# Designing a minibinder for a Roseburia HPr domain-containing protein

Target, an HPr domain-containing protein from Roseburia: MDVMKKVNVLLNSPEKVGKFIQILQKFNCNFDLESGRGCVDAKSMIGVMSLNLKKCAQLSIHADDAEAGKIIQNIQDYVVE

Starting binder: NNMSDEELLYKMAKRLLKFIKSMVGVDEGSFGENLKEGEDAEEIFENFLEEFQQLAERMTDPQMERVEKSLRKFMDLFLKIMEKKKKKQ

Structure prediction before any mutation:
Amino acid sequence: MDVMKKVNVLLNSPEKVGKFIQILQKFNCNFDLESGRGCVDAKSMIGVMSLNLKKCAQLSIHADDAEAGKIIQNIQDYVVE
Amino acid sequence: NNMSDEELLYKMAKRLLKFIKSMVGVDEGSFGENLKEGEDAEEIFENFLEEFQQLAERMTDPQMERVEKSLRKFMDLFLKIMEKKKKKQ
Repeated sequence: MDVMKKVNVLLNSPEKVGKFIQILQKFNCNFDLESGRGCVDAKSMIGVMSLNLKKCAQLSIHADDAEAGKIIQNIQDYVVE
Repeated sequence: NNMSDEELLYKMAKRLLKFIKSMVGVDEGSFGENLKEGEDAEEIFENFLEEFQQLAERMTDPQMERVEKSLRKFMDLFLKIMEKKKKKQ
């Protein structure tokens, strides 16, 4: 199984950005967030805030399927297709 | 007189942007005052973020590190304000 899972998220308000990062910081795995030309650590507040987040971003979750499923459940409010 | 959380948020945003601009060598007077006193917390944060994103392109990793703690405090205060507004509504 692939140890990386990708989901699209929309973080188009400051409140969503802050809460999203707080949620991800509870998990002990690596995350990457890509938007346009930028790719940053999704746990890094400075990194995430430096991206253009008015458009969808792709979150890469570096965890197995069981842990990724738990993470996606916790961030479901931000997940888009 | 006690300062409101929103007034404190505004002053933190202004101080942080001023510090960053000085650090990267952008003349503060060349930027208009996008932050307005009396705005609500969401407007303050959105205006801060727009200016921060432009400045962040010019920052080195050590410069980013210098502001990280202040930026976290700013975010924490913003989230505190938003949480309080939800409880009062």

All structures and binding outcomes described here were computed, not measured.

## The core around target Met49

Change: L71E, M75R and L79F. Predicted effect on the binder's hold: looser. On binder helix 3, Leu71 had packed against target Ile46 and Met49, Met75 against target Gly18, Met45 and Met49, and Leu79 against Gly18. The variant had no reliable placement, plausibly because burying charges against nonpolar residues is costly.

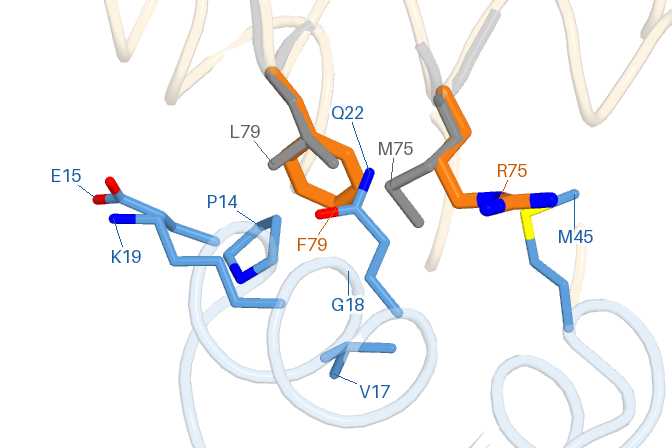
M75R and L79F overlaid on the earlier pose near target Gly18 and Met45, with old side chains gray, new ones orange and target residues blue. Throughout, dashed lines are the polar contacts of just the one model drawn; the text goes by what most predictions agree on, which may be fewer bonds.

The predicted interaction suffered with F45L, E68M and L79I. Binder Phe45, on helix 2, had rested on target Pro14 and Met49, while binder Glu68 only grazed target Ile46 and Leu79 met target Gly18. No dependable complex emerged, so no single edit could be blamed.

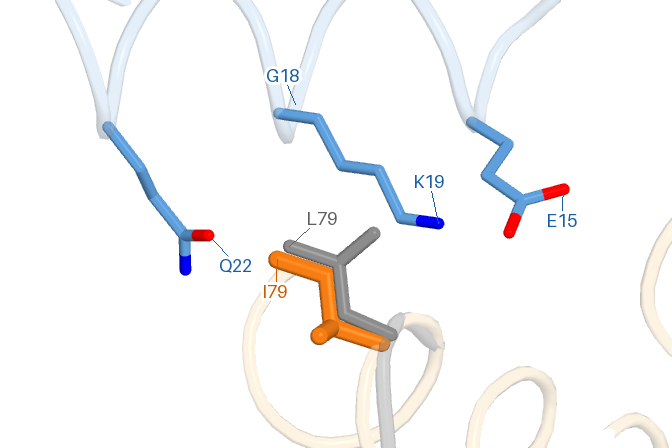
L79I overlaid on the earlier pose near target Gly18 and Gln22.

According to the prediction, the Q53D, A56S and L71I variant bound worse than the running best, still the starting design. Binder Gln53 had hydrogen-bonded to the backbone of target Met49 and Leu51, with Ala56 brushing target Ser50. Aspartate is shorter and lacks an amide donor, which may explain the uncertain pose, though branching at core position 71 could also have mattered.

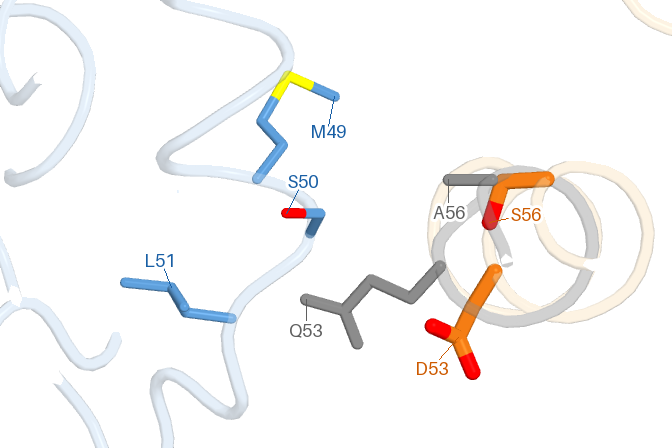
Q53D and A56S near target Met49, Ser50 and Leu51.

## The Pro14 side and the periphery

Under F45W, E68L and K86R, binding was predicted to be disfavoured. Tryptophan added bulk where binder Phe45 met target Pro14, leucine removed the charge at binder 68, and arginine replaced a lysine salt-bridged to target Glu15. Crowding was possible, but the model could not place the variant confidently.

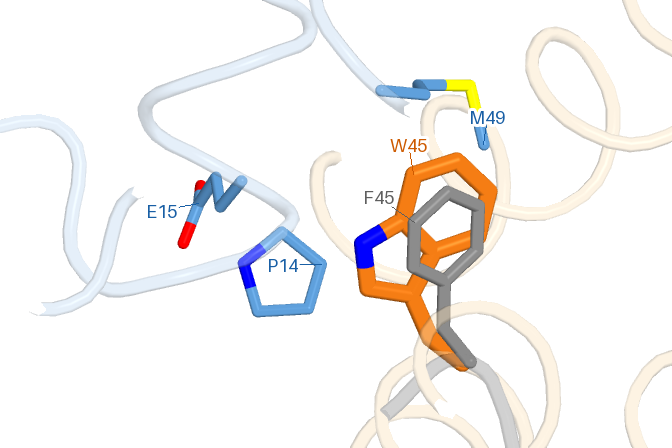
F45W overlaid on the earlier pose near target Pro14 and Met49.

With E46N, the modelled hold was neither tighter nor looser. Binder Glu46 had packed on target Pro14, which the shorter asparagine only skimmed. Binder Glu68 gained a hydrogen bond to the backbone of target Met45, while packing on target Ser50 and Glu15 slipped. These shifts may have cancelled, and the edit was not kept.

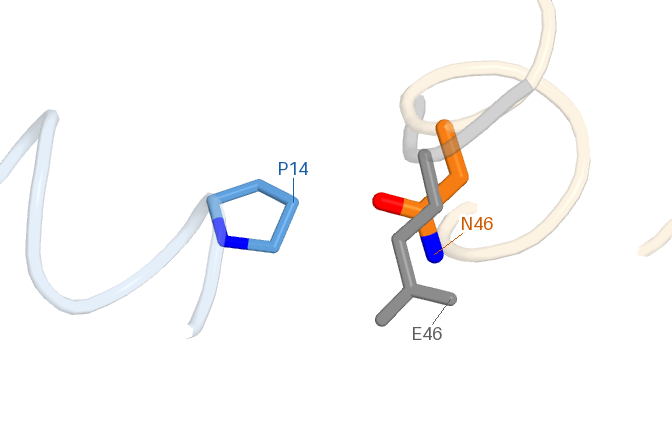
E46N beside target Pro14.

The computed interaction suffered with M64Y, D76S and F78M. On binder helix 3, Met64 had covered target Ile46, Phe78 had lain against target Pro14 and Glu15, and Asp76 had no steady partner. Reshaping both packing residues may have spoiled the fit, but the pose was too uncertain to tell.

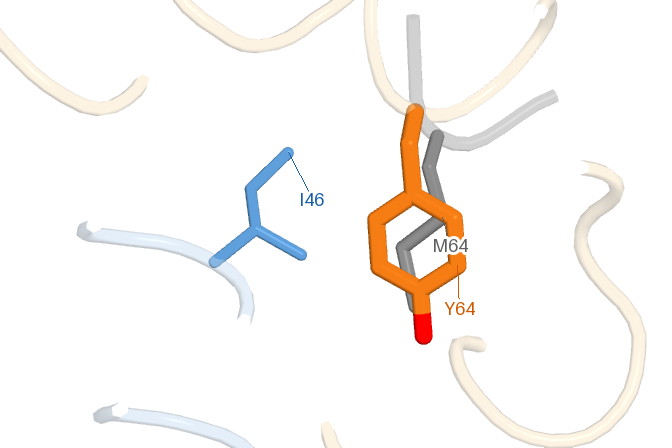
M64Y beside target Ile46.

The E50D, E68V and M75V variant was predicted to bind worse than the running best. Binder Glu50 and Glu68 had offered little contact, whereas Met75 reached target Gly18, Met45 and Met49. Short, branched valine probably could not span that surface, although no credible pose was available to check.

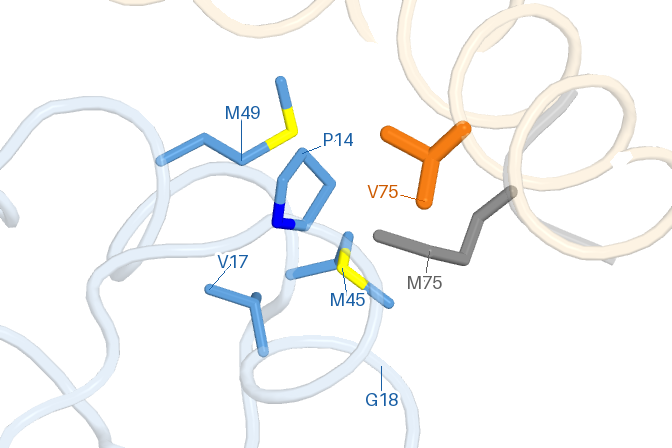
M75V near target Gly18, Met45 and Met49.

Under R58K, predicted binding was essentially unaffected. Neither arginine nor lysine at this site on binder helix 2 touched the target steadily, and the positive charge was conserved. The starting design remained the running best.

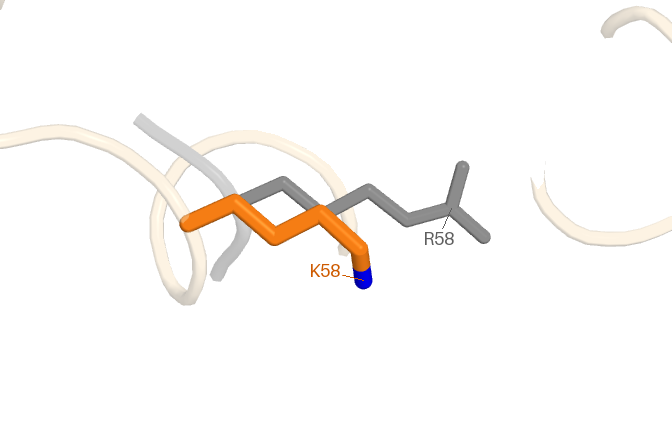
R58K, with no target residue close enough to be drawn.

Change: F45M. Predicted effect on the hold: much tighter. The binder's new methionine kept the contact with target Pro14 but gave up target Met49. Elsewhere, binder Val67 packed on target Ile46, Glu68 hydrogen-bonded to target Ser44, and Glu42 no longer sat near the like-charged target Glu15. A flexible chain in place of a rigid ring may have let the helices settle better. This variant became the running best.

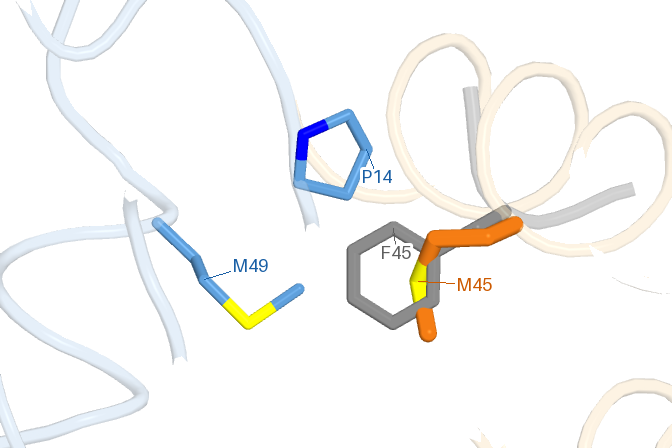
F45M near target Pro14 and Met49.

The modelled interaction suffered greatly with F78H. Binder Phe78 had packed on target Pro14 and Glu15, and histidine hardly reached either. Binder helix 2 also lost contacts with target Met49, Ser50 and Leu51, suggesting that the smaller, polar ring unsettled more than its own corner.

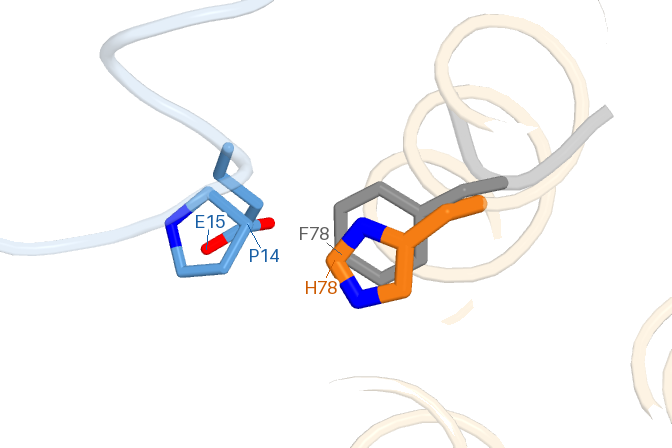
F78H beside target Pro14 and Glu15.

## Along the helices, from target Glu15 to Ser50

According to the prediction, the E46D, R72M and M82G variant bound far worse than the running best. Binder Met72 packed on target Met45, which arginine had only brushed, and Asp46 grazed target Pro14. Binder Gly82, however, lost methionine's contact with target Glu15. Glycine also destabilizes helices, making it a reasonable but unproven suspect.

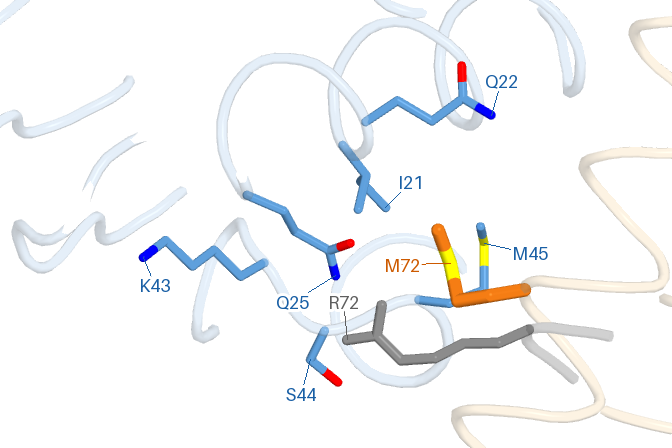
R72M near target Lys43 and Met45.

Under Q53M, A56Q and R72N, binding was predicted to be strongly disfavoured. Binder Ala56 and Arg72 had made only glancing contacts, but methionine could not reproduce binder Gln53's hydrogen bonds to the backbone of target Met49 and Leu51. That may be why no trustworthy complex formed.

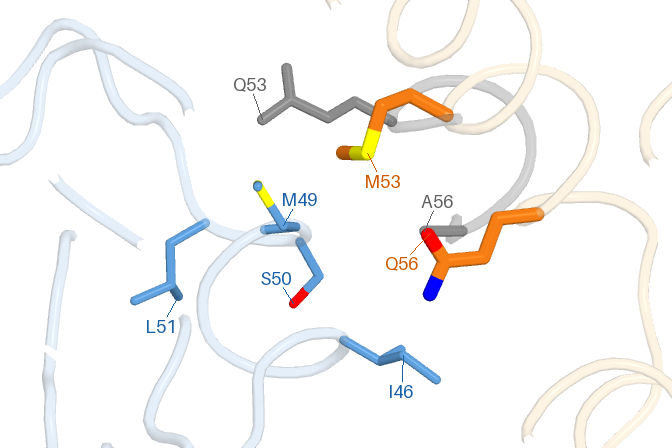
Q53M and A56Q near target Met49, Ser50 and Leu51.

With F78T, the computed hold was far looser. Small, polar threonine replaced the binder ring covering target Pro14 and Glu15, and the pose became unreliable. Together with the histidine result, this suggested that the site needs a broad nonpolar face.

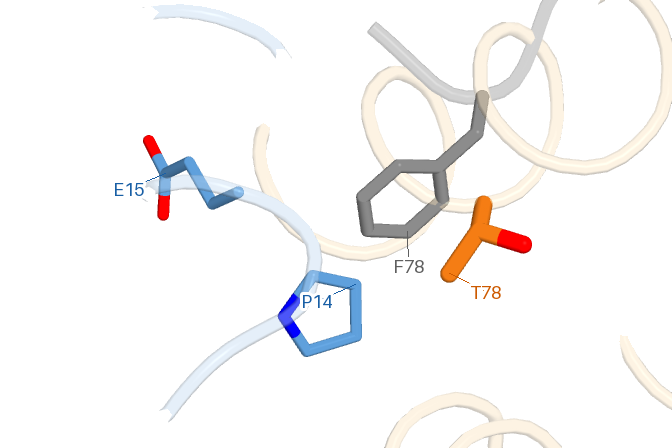
F78T beside target Pro14 and Glu15.

The predicted interaction suffered badly with A56Q, R72D and D76N. Binder Gln56 gained packing on target Ser50, while Asp72 and Asn76 merely skimmed target Met45 and Gln22, respectively. Binder Phe48, Phe52 and Val67 lost their packing on target Met49, Ser50 and Ile46, so the new contact may have come at the core's expense.

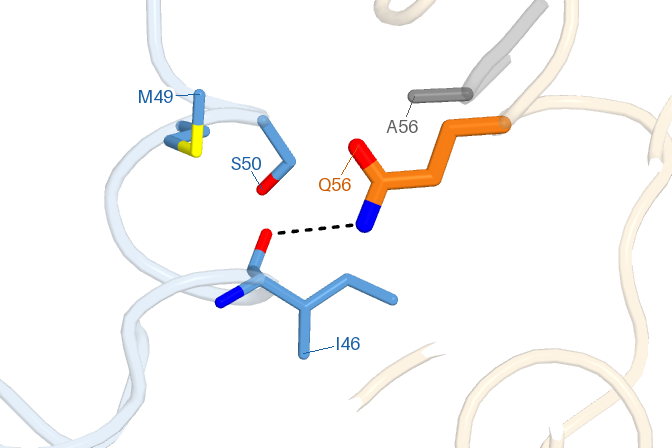
A56Q near target Ile46, Met49 and Ser50.

## The target's Ser44 loop and adjoining helix

The A56L, E68Y and M82F variant was predicted to bind far worse than the running best. Binder Glu68 had hydrogen-bonded to target Ser44 and the backbone of Met45 and Ile46. A carboxylate suits the exposed backbone amides at the start of a helix, and tyrosine is a poor substitute. Added bulk facing target Ser50 and Glu15 could also have contributed to the unresolved pose.

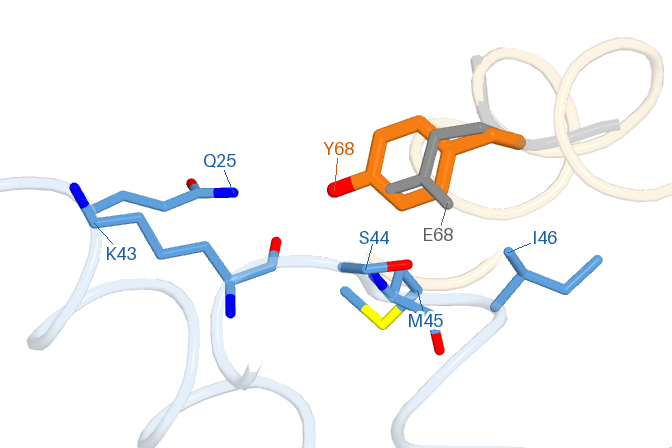
E68Y overlaid on the earlier pose near target Ser44, Met45 and Ile46.

Under F48I, A56S and E68D, modelled binding was disfavoured. Binder Asp68 kept the backbone hydrogen bonds but lost target Ser44, and Ser56 only grazed target Ser50, as alanine had. Target Met49 lost packing from binder positions 48 and 75 and its hydrogen bond with binder Gln53, which may have been the greater cost.

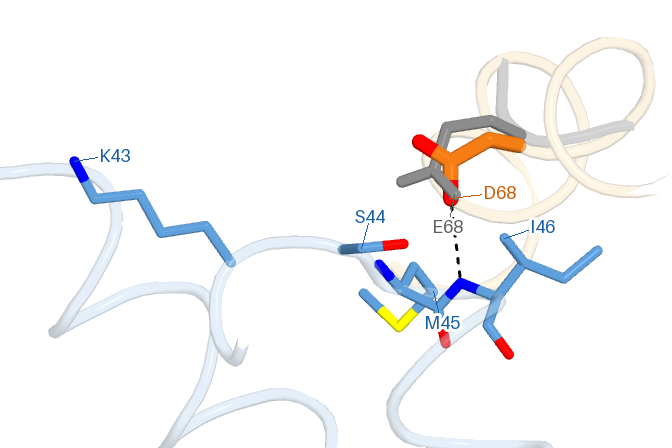
E68D near target Ser44, Met45 and Ile46.

## The target's two helical faces

Change: M64K, D76N and K86R. Predicted effect on the hold: tighter. Binder Lys64 still packed on target Ile46, presumably through its hydrocarbon stem. Binder Arg86 retained the salt bridge to target Glu15 and stayed near the like-charged Lys19. Binder Asn76 formed a hydrogen bond with target Gln22, which aspartate had only brushed. That bond may have helped, though D76N had also appeared in a losing variant without forming it. All three edits were carried forward.

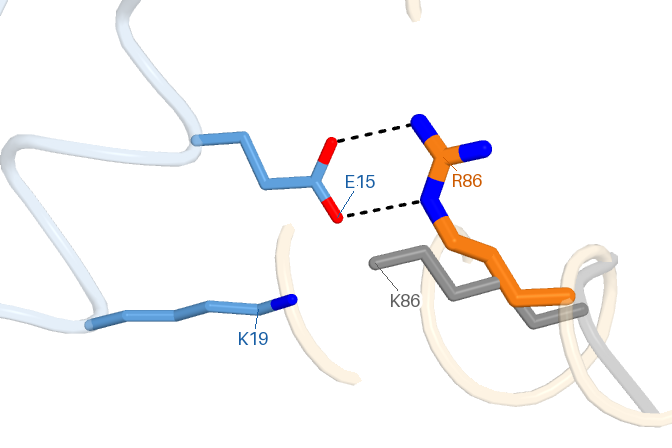
K86R near target Glu15 and Lys19.

The computed interaction suffered heavily with K64Q, R72V and F78A. Binder Gln64 kept its contact with target Ile46, and Val72 traded arginine's hydrogen bond to the backbone of target Lys43 for packing on target Met45. Binder Ala78 lost target Pro14 and Glu15. Given the earlier single edits at 78, the missing ring was the likeliest cause.

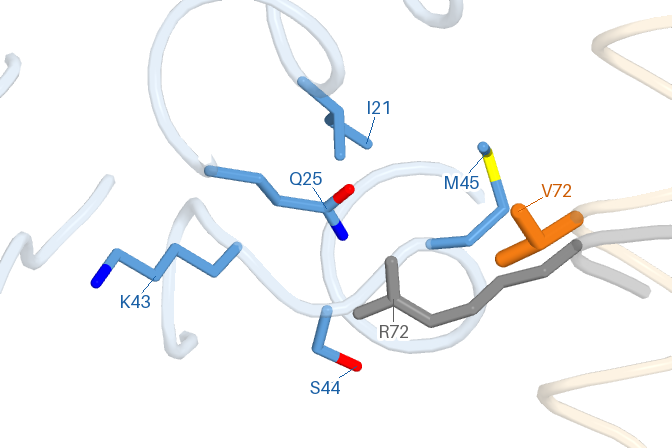
R72V near target Lys43 and Met45.

According to the prediction, the L49I, F52L and R72V variant bound better than the running best. Binder Ile49 preserved packing on target Pro14 and Met49, and Leu52 on target Ile46 and Met49. Binder Val72 again exchanged the Lys43 bond for packing on target Met45, this time with Phe78 intact. Binder Met75 shifted from target Met49 to Val17, and Glu68 lost its hydrogen bond to target Ser44. The nonpolar surfaces may have fitted more closely, though no edit was isolated. All three were kept.

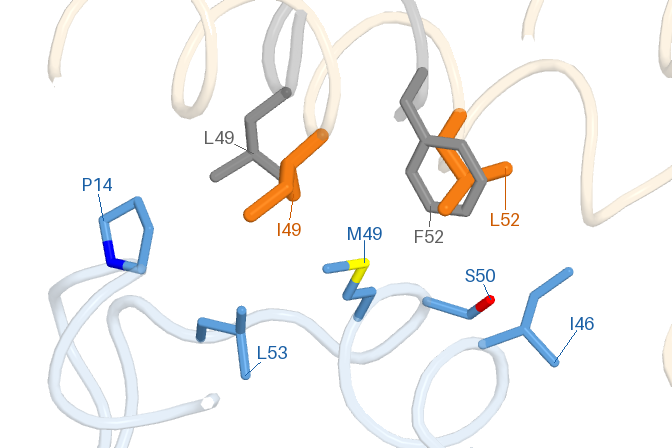
F52L and L49I near target Pro14, Ile46 and Met49.

## What this target wants from a binder

That last variant was the best overall, with a confidently modelled interface and far better predicted binding than the start. It carried F45M, L49I, F52L, M64K, R72V, D76N and K86R.

Final binder: NNMSDEELLYKMAKRLLKFIKSMVGVDEGSFGENLKEGEDAEEIMENFIEELQQLAERMTDPQKERVEKSLVKFMNLFLKIMEKKRKKQ

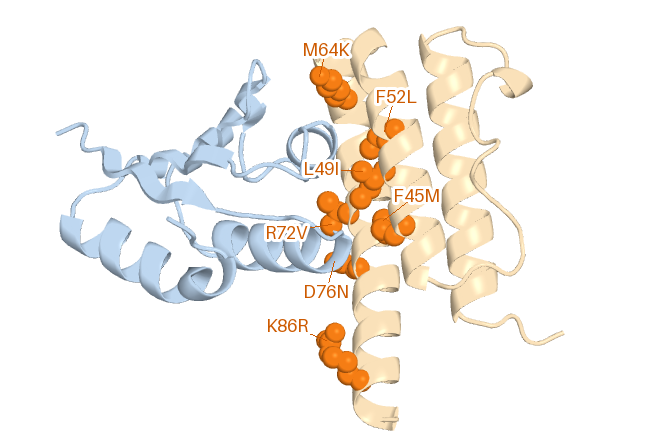
The final complex, with the target pale blue, the binder pale orange and side chains that differ from the start as orange spheres.

The predictions favour nonpolar cover over target Pro14, Gly18, Met45, Ile46 and Met49, supplied by binder Ile49, Leu52, Leu71, Val72, Met75 and Leu79. The clearest evidence concerns the binder residues beside target Pro14: methionine was much preferred to phenylalanine at 45, while phenylalanine was much preferred to histidine or threonine at 78.

Around that core, they favour binder Gln53 and Glu68 for hydrogen bonds to the target backbone, Asn76 facing target Gln22, and a long side chain at 82 and a positive one at 86 beside target Glu15. These preferences are less certain because they rest on combined edits.

They argue against shrinking binder Phe78 and, more tentatively, against charges at binder 71 and 75, glycine at 82, bulk at 56, and removing the hydrogen-bonding groups at 53 and 68.